The target was an archaeal Roadblock/LAMTOR2 domain-containing protein.

Target sequence: MGNNYDELTQKILALDPQVRFAGVANNKGELVAGGQKDDVEKLLAEDDVKMSIHYALQKRDLYTNLAYRIGNETSSITEYEKVTMITIPISSSELFLVSTEPRADYLKIIDAVRSELGLSGD

Starting nanobody, numbered sequentially: DVQLVESGGGLVQAGGSLRVSCAASGRTRFIYVMGWFRQAPGKEREFVAAISFMGDSTYYADSVKGRFTISRDSAKNTVYLQMNSLKPEDTAVYYCAAARVNLPPDLLRSELFDYWGQGTQVTVSS

Predicted complex (target, then binder):
């Protein structure tokens, strides 16, 4: 699969009723594919979404300095009281971002994203 | 599983310019850094320039700052090294290199790069 993420984001949005958001952000903090699932209450305004992407990129940037010892991050899960955020690095410059209801099947979602991009089992 | 293909080396007069390029193909999704090293006869391989794909930050050895510019095509895993104001001491084999992890500036050392091109000769005559 090339750099066209529109199909992937739609597949993940449809994967599980607990998915609220599925999108891809580039290393400039821009959402280049996907977004909020239709008919789901928005917990973050558009500016807050941009802020959350920026924070995810900053976290990645800090921890990537350890990658020469422990390898690249493959995913992260952060549970909040109202939502869970999942971050999946899908290239050196891109993050797949998912938000879900609390206590969703996070590993199913991570596995689906990584499998579609050929990242599992390598 | 990653192949680096270089082009653009050659012979040039002192004060002249050359541009070399390096295209990465294969399993390139997690290439984090690409750059250039060079090796003159009887010397150790030395760092020249690198670009990080995380934020497009560029880094240069002191000996080439202001004369060389590294860049990449944002749509490709291809990097370019524009070499201006060339000096005879720039004569070397230039190697393209790529790393599967991000490398901070103080870790831009040859042993931490995973993939290497074949090298291209740059010769600067006086």
């Amino acid at each position: 699969m090339g750099n066209n993420y529109d199909e992937l984001t739609q597949k993940i949005l449809a994967l599980d009723p607990q998915v609220r958001f599925a999108g891809v952000a580039n290393n400039k903090g821009e959402l280049v594919a996907g977004g909020q699932k239709d008919d789901v209450e928005k917990l973050l305004a558009e500016d807050d979404v941009k802020m959350s992407i920026h924070y995810a990129l900053q976290k990645r940037d800090l921890y990537t300095n350890l990658a020469y010892r422990i390898g690249n991050e493959t995913s992260s899960i952060t549970e909040y009281e109202k939502v869970t955020m999942i971050t999946i690095p899908i290239s050196s410059s891109e993050l797949f971002l998912v938000s879900t209801e609390p206590r969703a099947d996070y590993l199913k979602i991570i596995d689906a994203v990584r499998s579609e991009l050929g990242l599992s089992g390598d | 599983d990653v192949q680096l293909v270089e082009s653009g080396g050659g012979l040039v007069q002192a004060g002249g310019s050359l541009r070399v390029s390096c295209a990465a193909s294969g399993r390139t999704r997690f290439i984090y850094v690409m750059g250039w090293f060079r090796q003159a006869p009887g010397k150790e391989r030395e760092f020249v320039a690198a670009i990080s794909f995380m934020g497009d930050s560029t880094y240069y050895a002191d000996s080439v700052k202001g004369r060389f510019t590294i860049s990449r095509d944002s749509a490709k895993n291809t990097v370019y090294l524009q070499m201006n104001s060339l000096k005879p001491e720039d004569t070397a084999v230039y190697y393209c290199a790529a790393a599967r992890v991000n490398l901070p500036p103080d870790l831009l050392r040859s042993e931490l790069f995973d993939y290497w091109g074949q090298g291209t000769q740059v010769t600067v005559s006086s």

All structures and binding effects described here were predicted by computation rather than measured at the bench.

## Variant 1: Y32N

Binder Y32, in CDR1, hydrogen-bonded to target R60 and packed against N72 and S92. Once Y32N was introduced, the predicted interaction weakened sharply, and the starting design remained the running best. No reliable complex emerged. Asparagine can form hydrogen bonds, but probably lacked the reach and packing surface of tyrosine.

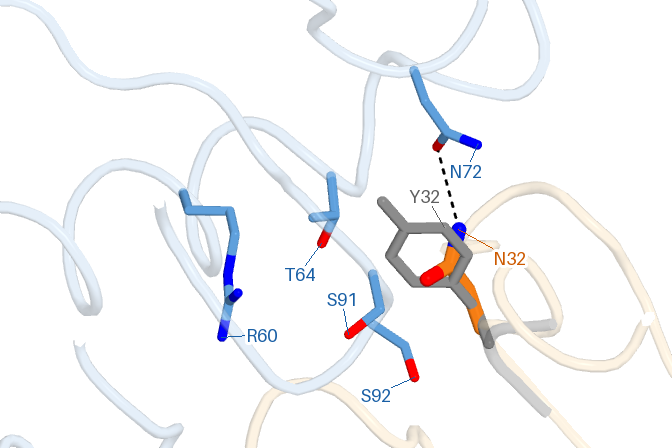
Y32N near target R60, N72 and S92, with the old side chain gray, the new one orange and target residues blue. Here and below, any dashes link polar atoms that lie close in one sampled model; the discussion ignores those that don't recur across predictions.

## Variant 2: Y32E

Y32E placed an acid at the same position, where tyrosine had bonded to target R60. This replacement greatly weakened predicted binding and was discarded. The binder could not be placed with confidence, suggesting that a charge complementary to arginine was no substitute for the ring.

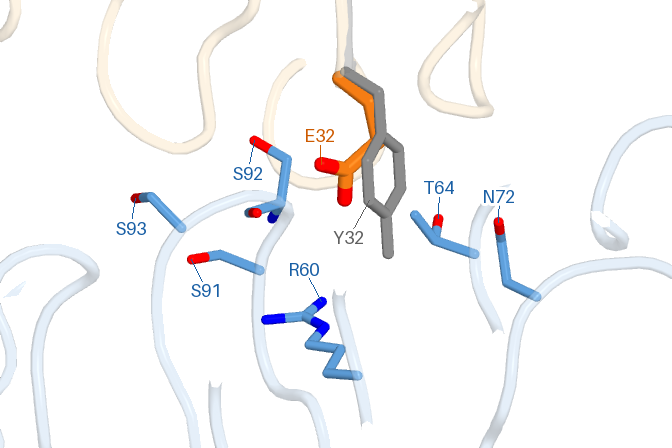
Y32E, laid onto the earlier design's pose, near target R60, N72 and S92.

## Variant 3: G55S

Binder G55, in CDR2, only grazed target N27. The expected effect of G55S on affinity was beneficial, and this variant became the running best. Serine made equally little contact with N27, so the contacts did not explain the gain.

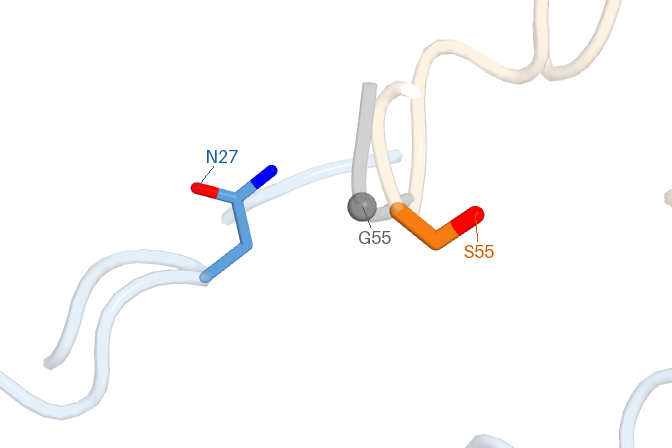
G55S beside target N27.

## Variant 4: F30I and N102L

Binder F30 lay against target P89, I90, S91 and L119, while N102, in CDR3, now only brushed T64 and N65. With F30I and N102L introduced, the modelled interaction became far weaker, and both were dropped. No dependable pose remained. Losing the broad aromatic contact was a plausible cause, although the replacements were not separated.

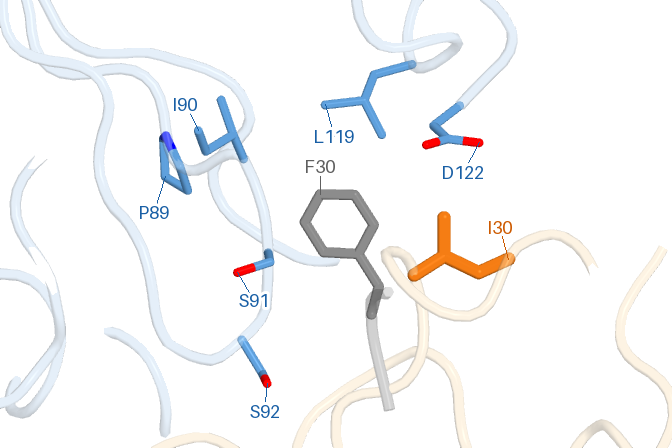
F30I near target P89, I90, S91 and L119.

## Variant 5: L107M

Binder L107 rested on target Y68. L107M left predicted binding essentially as it was, and the running best kept leucine. Methionine packed on the same ring, which apparently accepted either hydrophobic partner.

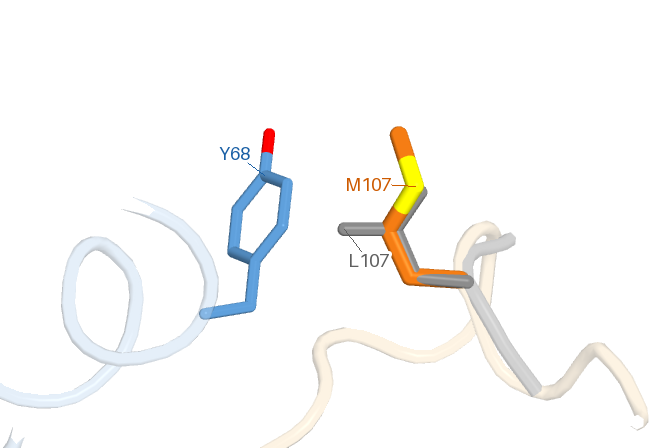
L107M beside target Y68.

## Variant 6: F53Y

Binder F53 made only marginal contact with target N27, S92 and S93. No appreciable effect on affinity was expected from F53Y, and it was not retained. Y53 hydrogen-bonded to N27 through its backbone, an interaction that did not require the added hydroxyl.

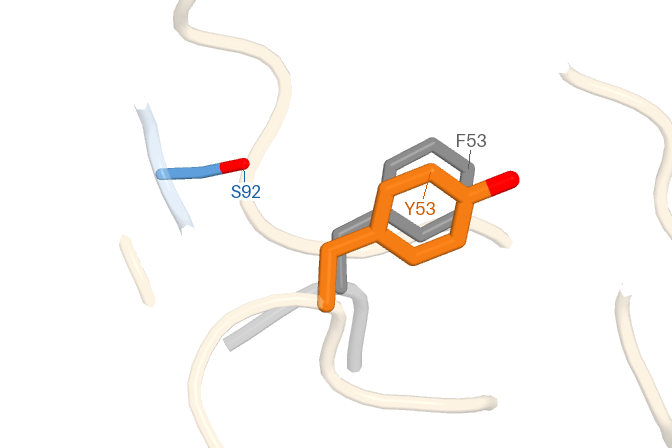
F53Y near target S92.

## Variant 7: F30Y and V101Y

Binder F30 covered target P89, I90, S91 and L119, and V101 packed on A67 and Y68. After F30Y and V101Y were introduced, the predicted interaction weakened, and neither was kept.

Y30 left the phenylalanine's contacts to pack against and hydrogen-bond with target D122, while Y101 extended its packing to G71 and N72. Binder R29 lost its bond to target Y5 but gained contacts with L117 and L119, and binder M54 reached target S92. The new contacts may not have compensated for the disturbance of CDR1, although either replacement could have been responsible.

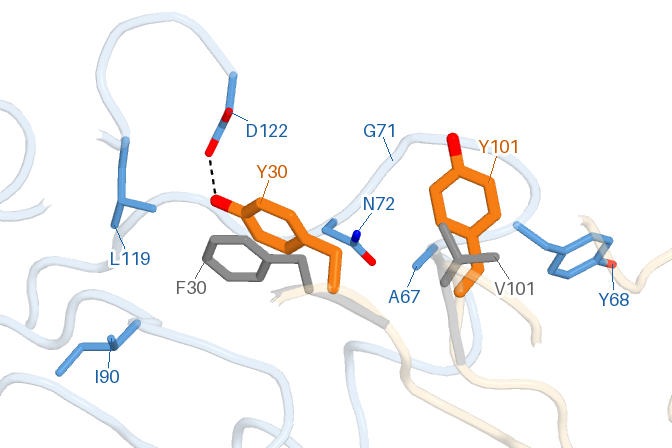
F30Y and V101Y with target A67, Y68, N72, I90, L119 and D122.

## Variant 8: Y32S, F53Y and L103F

Binder Y32 engaged target R60, N72 and S92, whereas F53 skimmed N27, S92 and S93, and L103 scarcely met Y68. Together, Y32S, F53Y and L103F severely weakened computed binding and were set aside. No credible complex formed. Since F53Y alone had been neutral and earlier replacements of Y32 costly, Y32S was the likeliest cause.

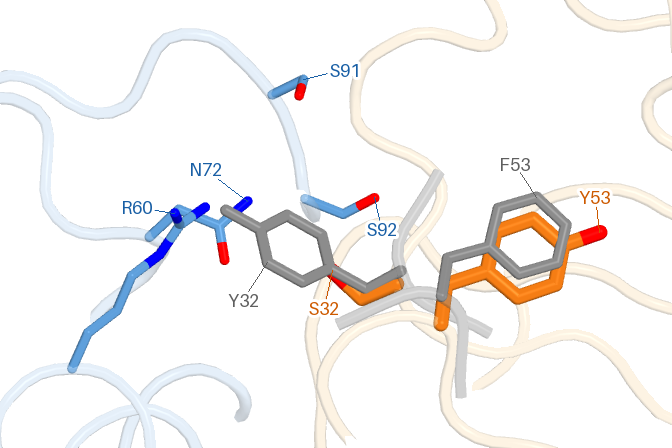
Y32S and F53Y near target R60, N72, S91 and S92.

## Variant 9: V101A

Binder V101 packed against A67 and Y68 on the target helix. The predicted effect of V101A on affinity was strongly detrimental, so valine stayed. The pose became uncertain, presumably because alanine was too small to preserve this hydrophobic contact.

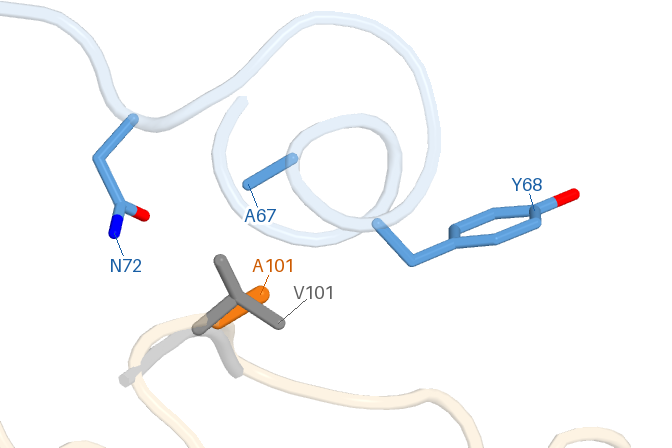
V101A near target A67, Y68 and N72.

## Variant 10: Y32L, F53L and S55N

Binder Y32 bonded to target R60 and lay against N72 and S92, while F53 and S55 sat loosely near N27. Once Y32L, F53L and S55N were introduced, the modelled interaction weakened drastically, leaving the running best unchanged. No trustworthy pose was found. Leucine offered neither ring nor hydroxyl at position 32, a likely though unisolated cause.

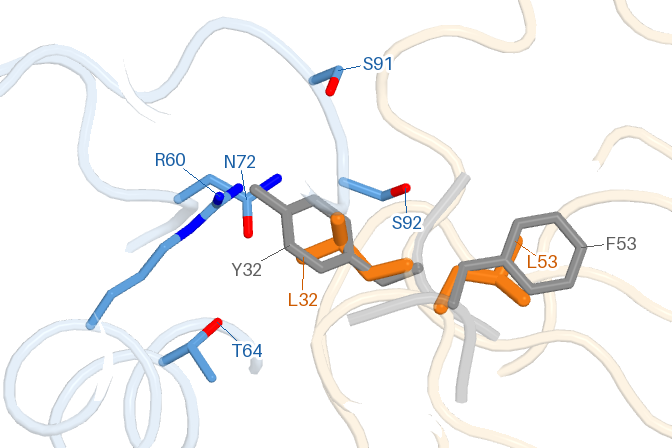
Y32L and F53L near target R60, T64, N72 and S92.

## Variant 11: N102G

Binder N102 made only glancing contact with target T64 and N65. N102G strengthened predicted binding and entered the running best. The glycine backbone hydrogen-bonded to target N72, although binder V101 lost contact with Y68. Glycine's conformational freedom may have let CDR3 bring its main chain closer to N72.

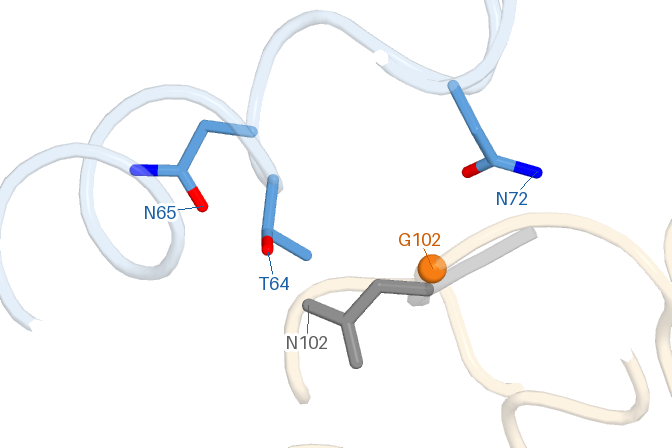
N102G near target T64, N65 and N72.

## Variant 12: S55R, R100D and L107M

Binder S55 lightly touched target N27 and D61, the R100 backbone bonded to N72, and L107 packed on Y68. The expected effect of S55R, R100D and L107M on affinity was beneficial, and all three were carried forward.

R55 packed against target D61, while D100 and M107 preserved their predecessors' contacts. Binder P104 gained packing on target Y68, and binder M54 lost its backbone bond to target N27. A long, positive side chain plausibly suited the acidic D61, but this variant could not apportion the gain.

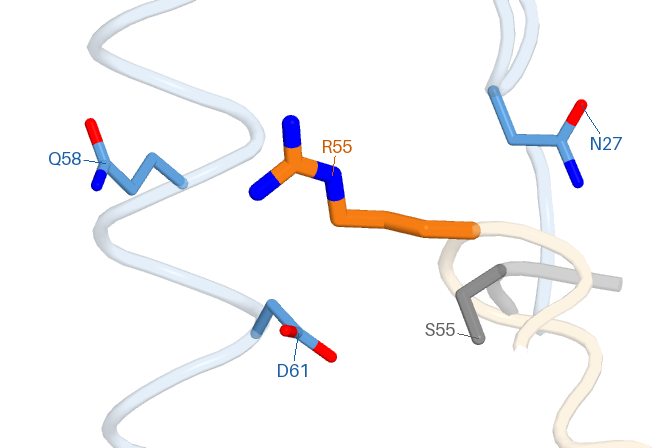
S55R near target N27, Q58 and D61.

## Variant 13: S52N, R55G and G102N

Binder S52 had no persistent target contact, R55 lay against target D61, and the G102 backbone bonded to N72. With S52N, R55G and G102N introduced, the predicted interaction weakened greatly, and the variant was discarded.

N52 remained unengaged, G55 merely grazed target N27, and N102 exchanged the N72 bond for packing on T64 and a bond to N65. Binder M54 regained its bond to target N27, but binder D56 lost one, and binder P104 left target N65. Undoing two previously adopted replacements probably accounted for much of the decline.

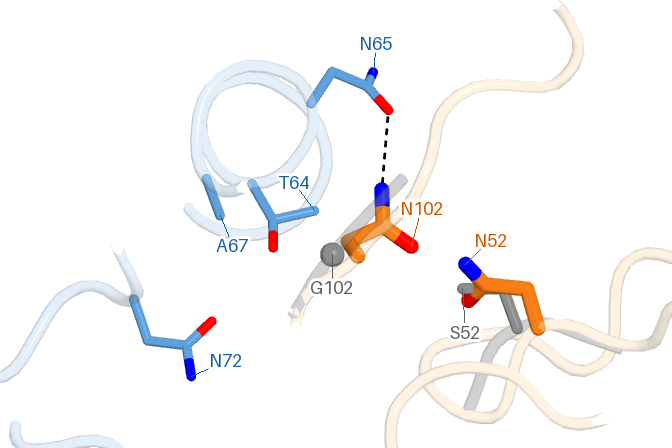
G102N and S52N with target T64, N65, A67 and N72.

## Variant 14: D100H

Binder D100 hydrogen-bonded to target N72 through its backbone. D100H left computed binding about the same and was not adopted. Histidine kept that bond, as arginine had, suggesting that the side chain mattered little. Binder Y32 and V101 gained packing on target T64 and Y68, respectively, while binder G102 lost its N72 bond, which was evidently not indispensable.

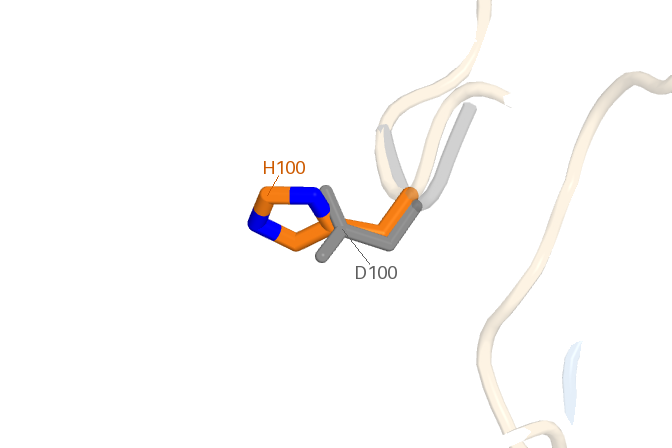
D100H, with no target residue close enough to be drawn.

## Variant 15: R29S, F30I and I31T

Binder R29 packed on target I90 and S91 and bonded to the I90 backbone, F30 covered P89, I90, S91 and L119, and the backbones of R29 and I31 bonded to S92. The predicted effect of R29S, F30I and I31T on affinity was strongly detrimental, and none was kept.

Both backbone bonds to target S92 survived, but S29 lost the arginine's other contacts and I30 found no stable partner. Main-chain bonding therefore seemed insufficient without large side chains covering the target strand.

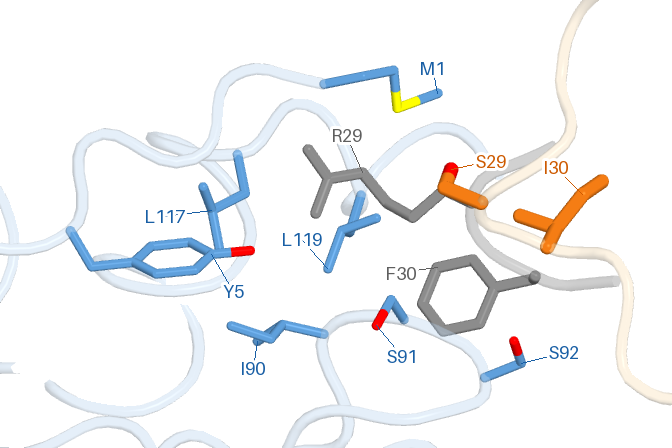
R29S and F30I near target Y5, I90, S91, S92 and L119.

## Variant 16: R55V

Binder R55 packed against target D61. Once R55V was introduced, the modelled interaction weakened, and arginine was retained. Valine hardly reached N27 or D61. This single replacement supported the view that arginine's length, charge or both contributed.

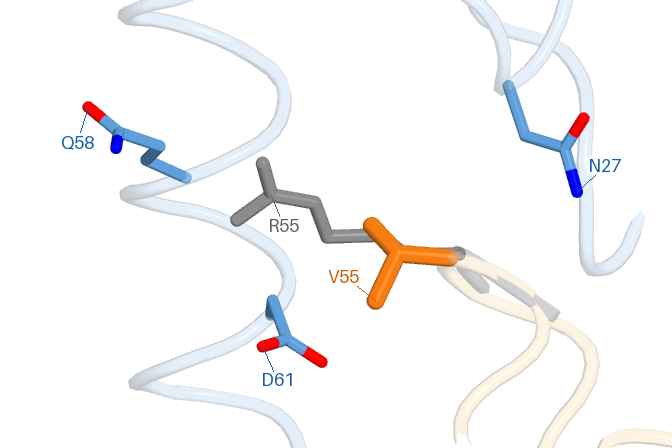
R55V near target N27, Q58 and D61.

## Variant 17: P104D

Binder P104 rested on target N65 and Y68. P104D weakened predicted binding, so proline stayed. Aspartate kept the N65 contact but lost Y68, and a new salt bridge between binder R55 and target D61 did not offset the change. Proline probably offered the aromatic ring a better nonpolar surface and may also have stiffened CDR3.

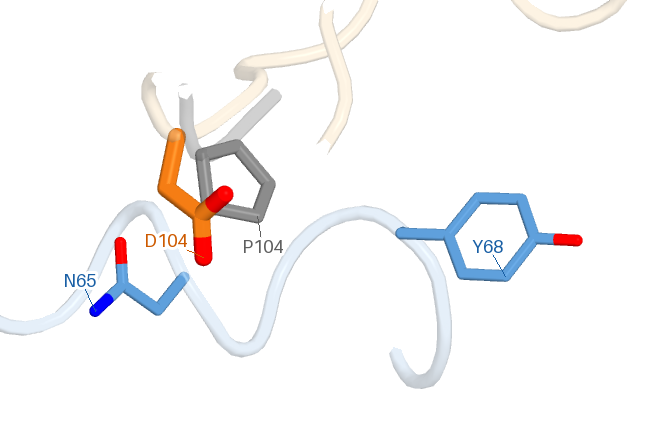
P104D beside target N65 and Y68.

## Variant 18: S52D and F53I

Binder S52 made no lasting target contact, and the F53 backbone bonded to target N27. The expected effect of S52D and F53I on affinity was beneficial, and this variant became the running best.

D52 remained unengaged and I53 kept the backbone bond. Binder M54 gained packing on target S92, and binder R55 formed a salt bridge and a hydrogen bond with the side chain and backbone of target D61, respectively, while binder D56 lost its bond to target N27. The pair may have acted indirectly by repositioning CDR2, and neither could be credited alone.

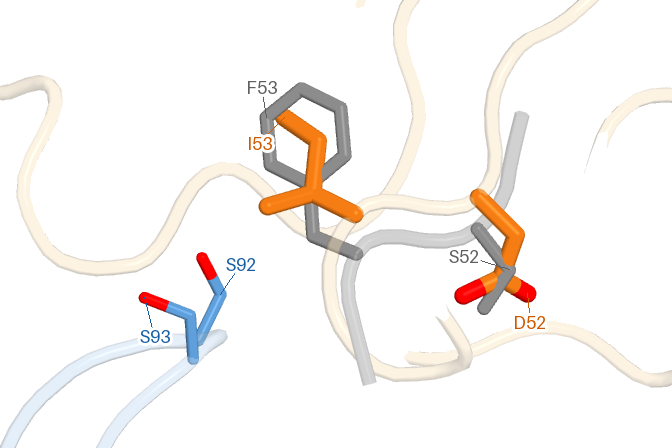
F53I and S52D near target S92 and S93.

## The final design and the target's preferences

Variant 18 was the best overall, with a confidently modelled interface and predicted binding far better than that of the starting design. It differed from the start by S52D, F53I, G55R, R100D, N102G and L107M.

Final sequence: DVQLVESGGGLVQAGGSLRVSCAASGRTRFIYVMGWFRQAPGKEREFVAAIDIMRDSTYYADSVKGRFTISRDSAKNTVYLQMNSLKPEDTAVYYCAAADVGLPPDMLRSELFDYWGQGTQVTVSS

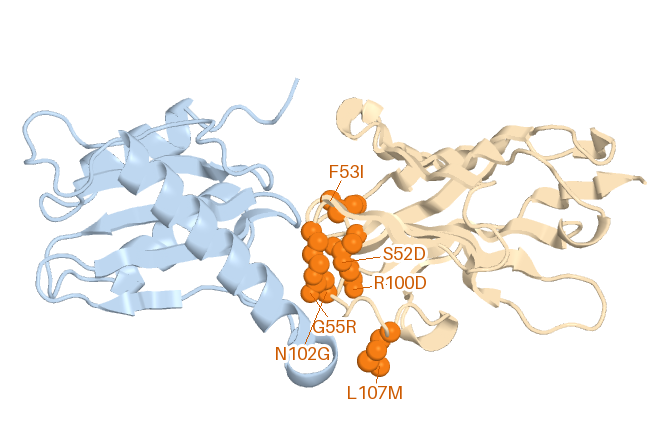
The final complex, with the target pale blue, the binder pale orange and side chains that differ from the start as orange spheres.

The predictions favored preserving CDR1: a long arginine at binder position 29 and phenylalanine at 30 over the target's P89–S91 strand, backbone bonds to target S92, and tyrosine at 32 bonded to target R60. In CDR2 they favored arginine at 55, facing target D61. In the final model, binder M54 also packed on the target helix, and binder D56 formed a salt bridge with target K28. In CDR3 they favored valine at 101 against target A67, glycine at 102 near target N72, and proline at 104 with leucine or methionine at 107 against target Y68. Binder positions 53 and 100, which bonded through their backbones, tolerated different side chains.

The predictions argued against replacing binder Y32, shrinking V101 or R55, or putting an acid at 104. Every variant that altered F30 also fared worse, although that position was never changed alone.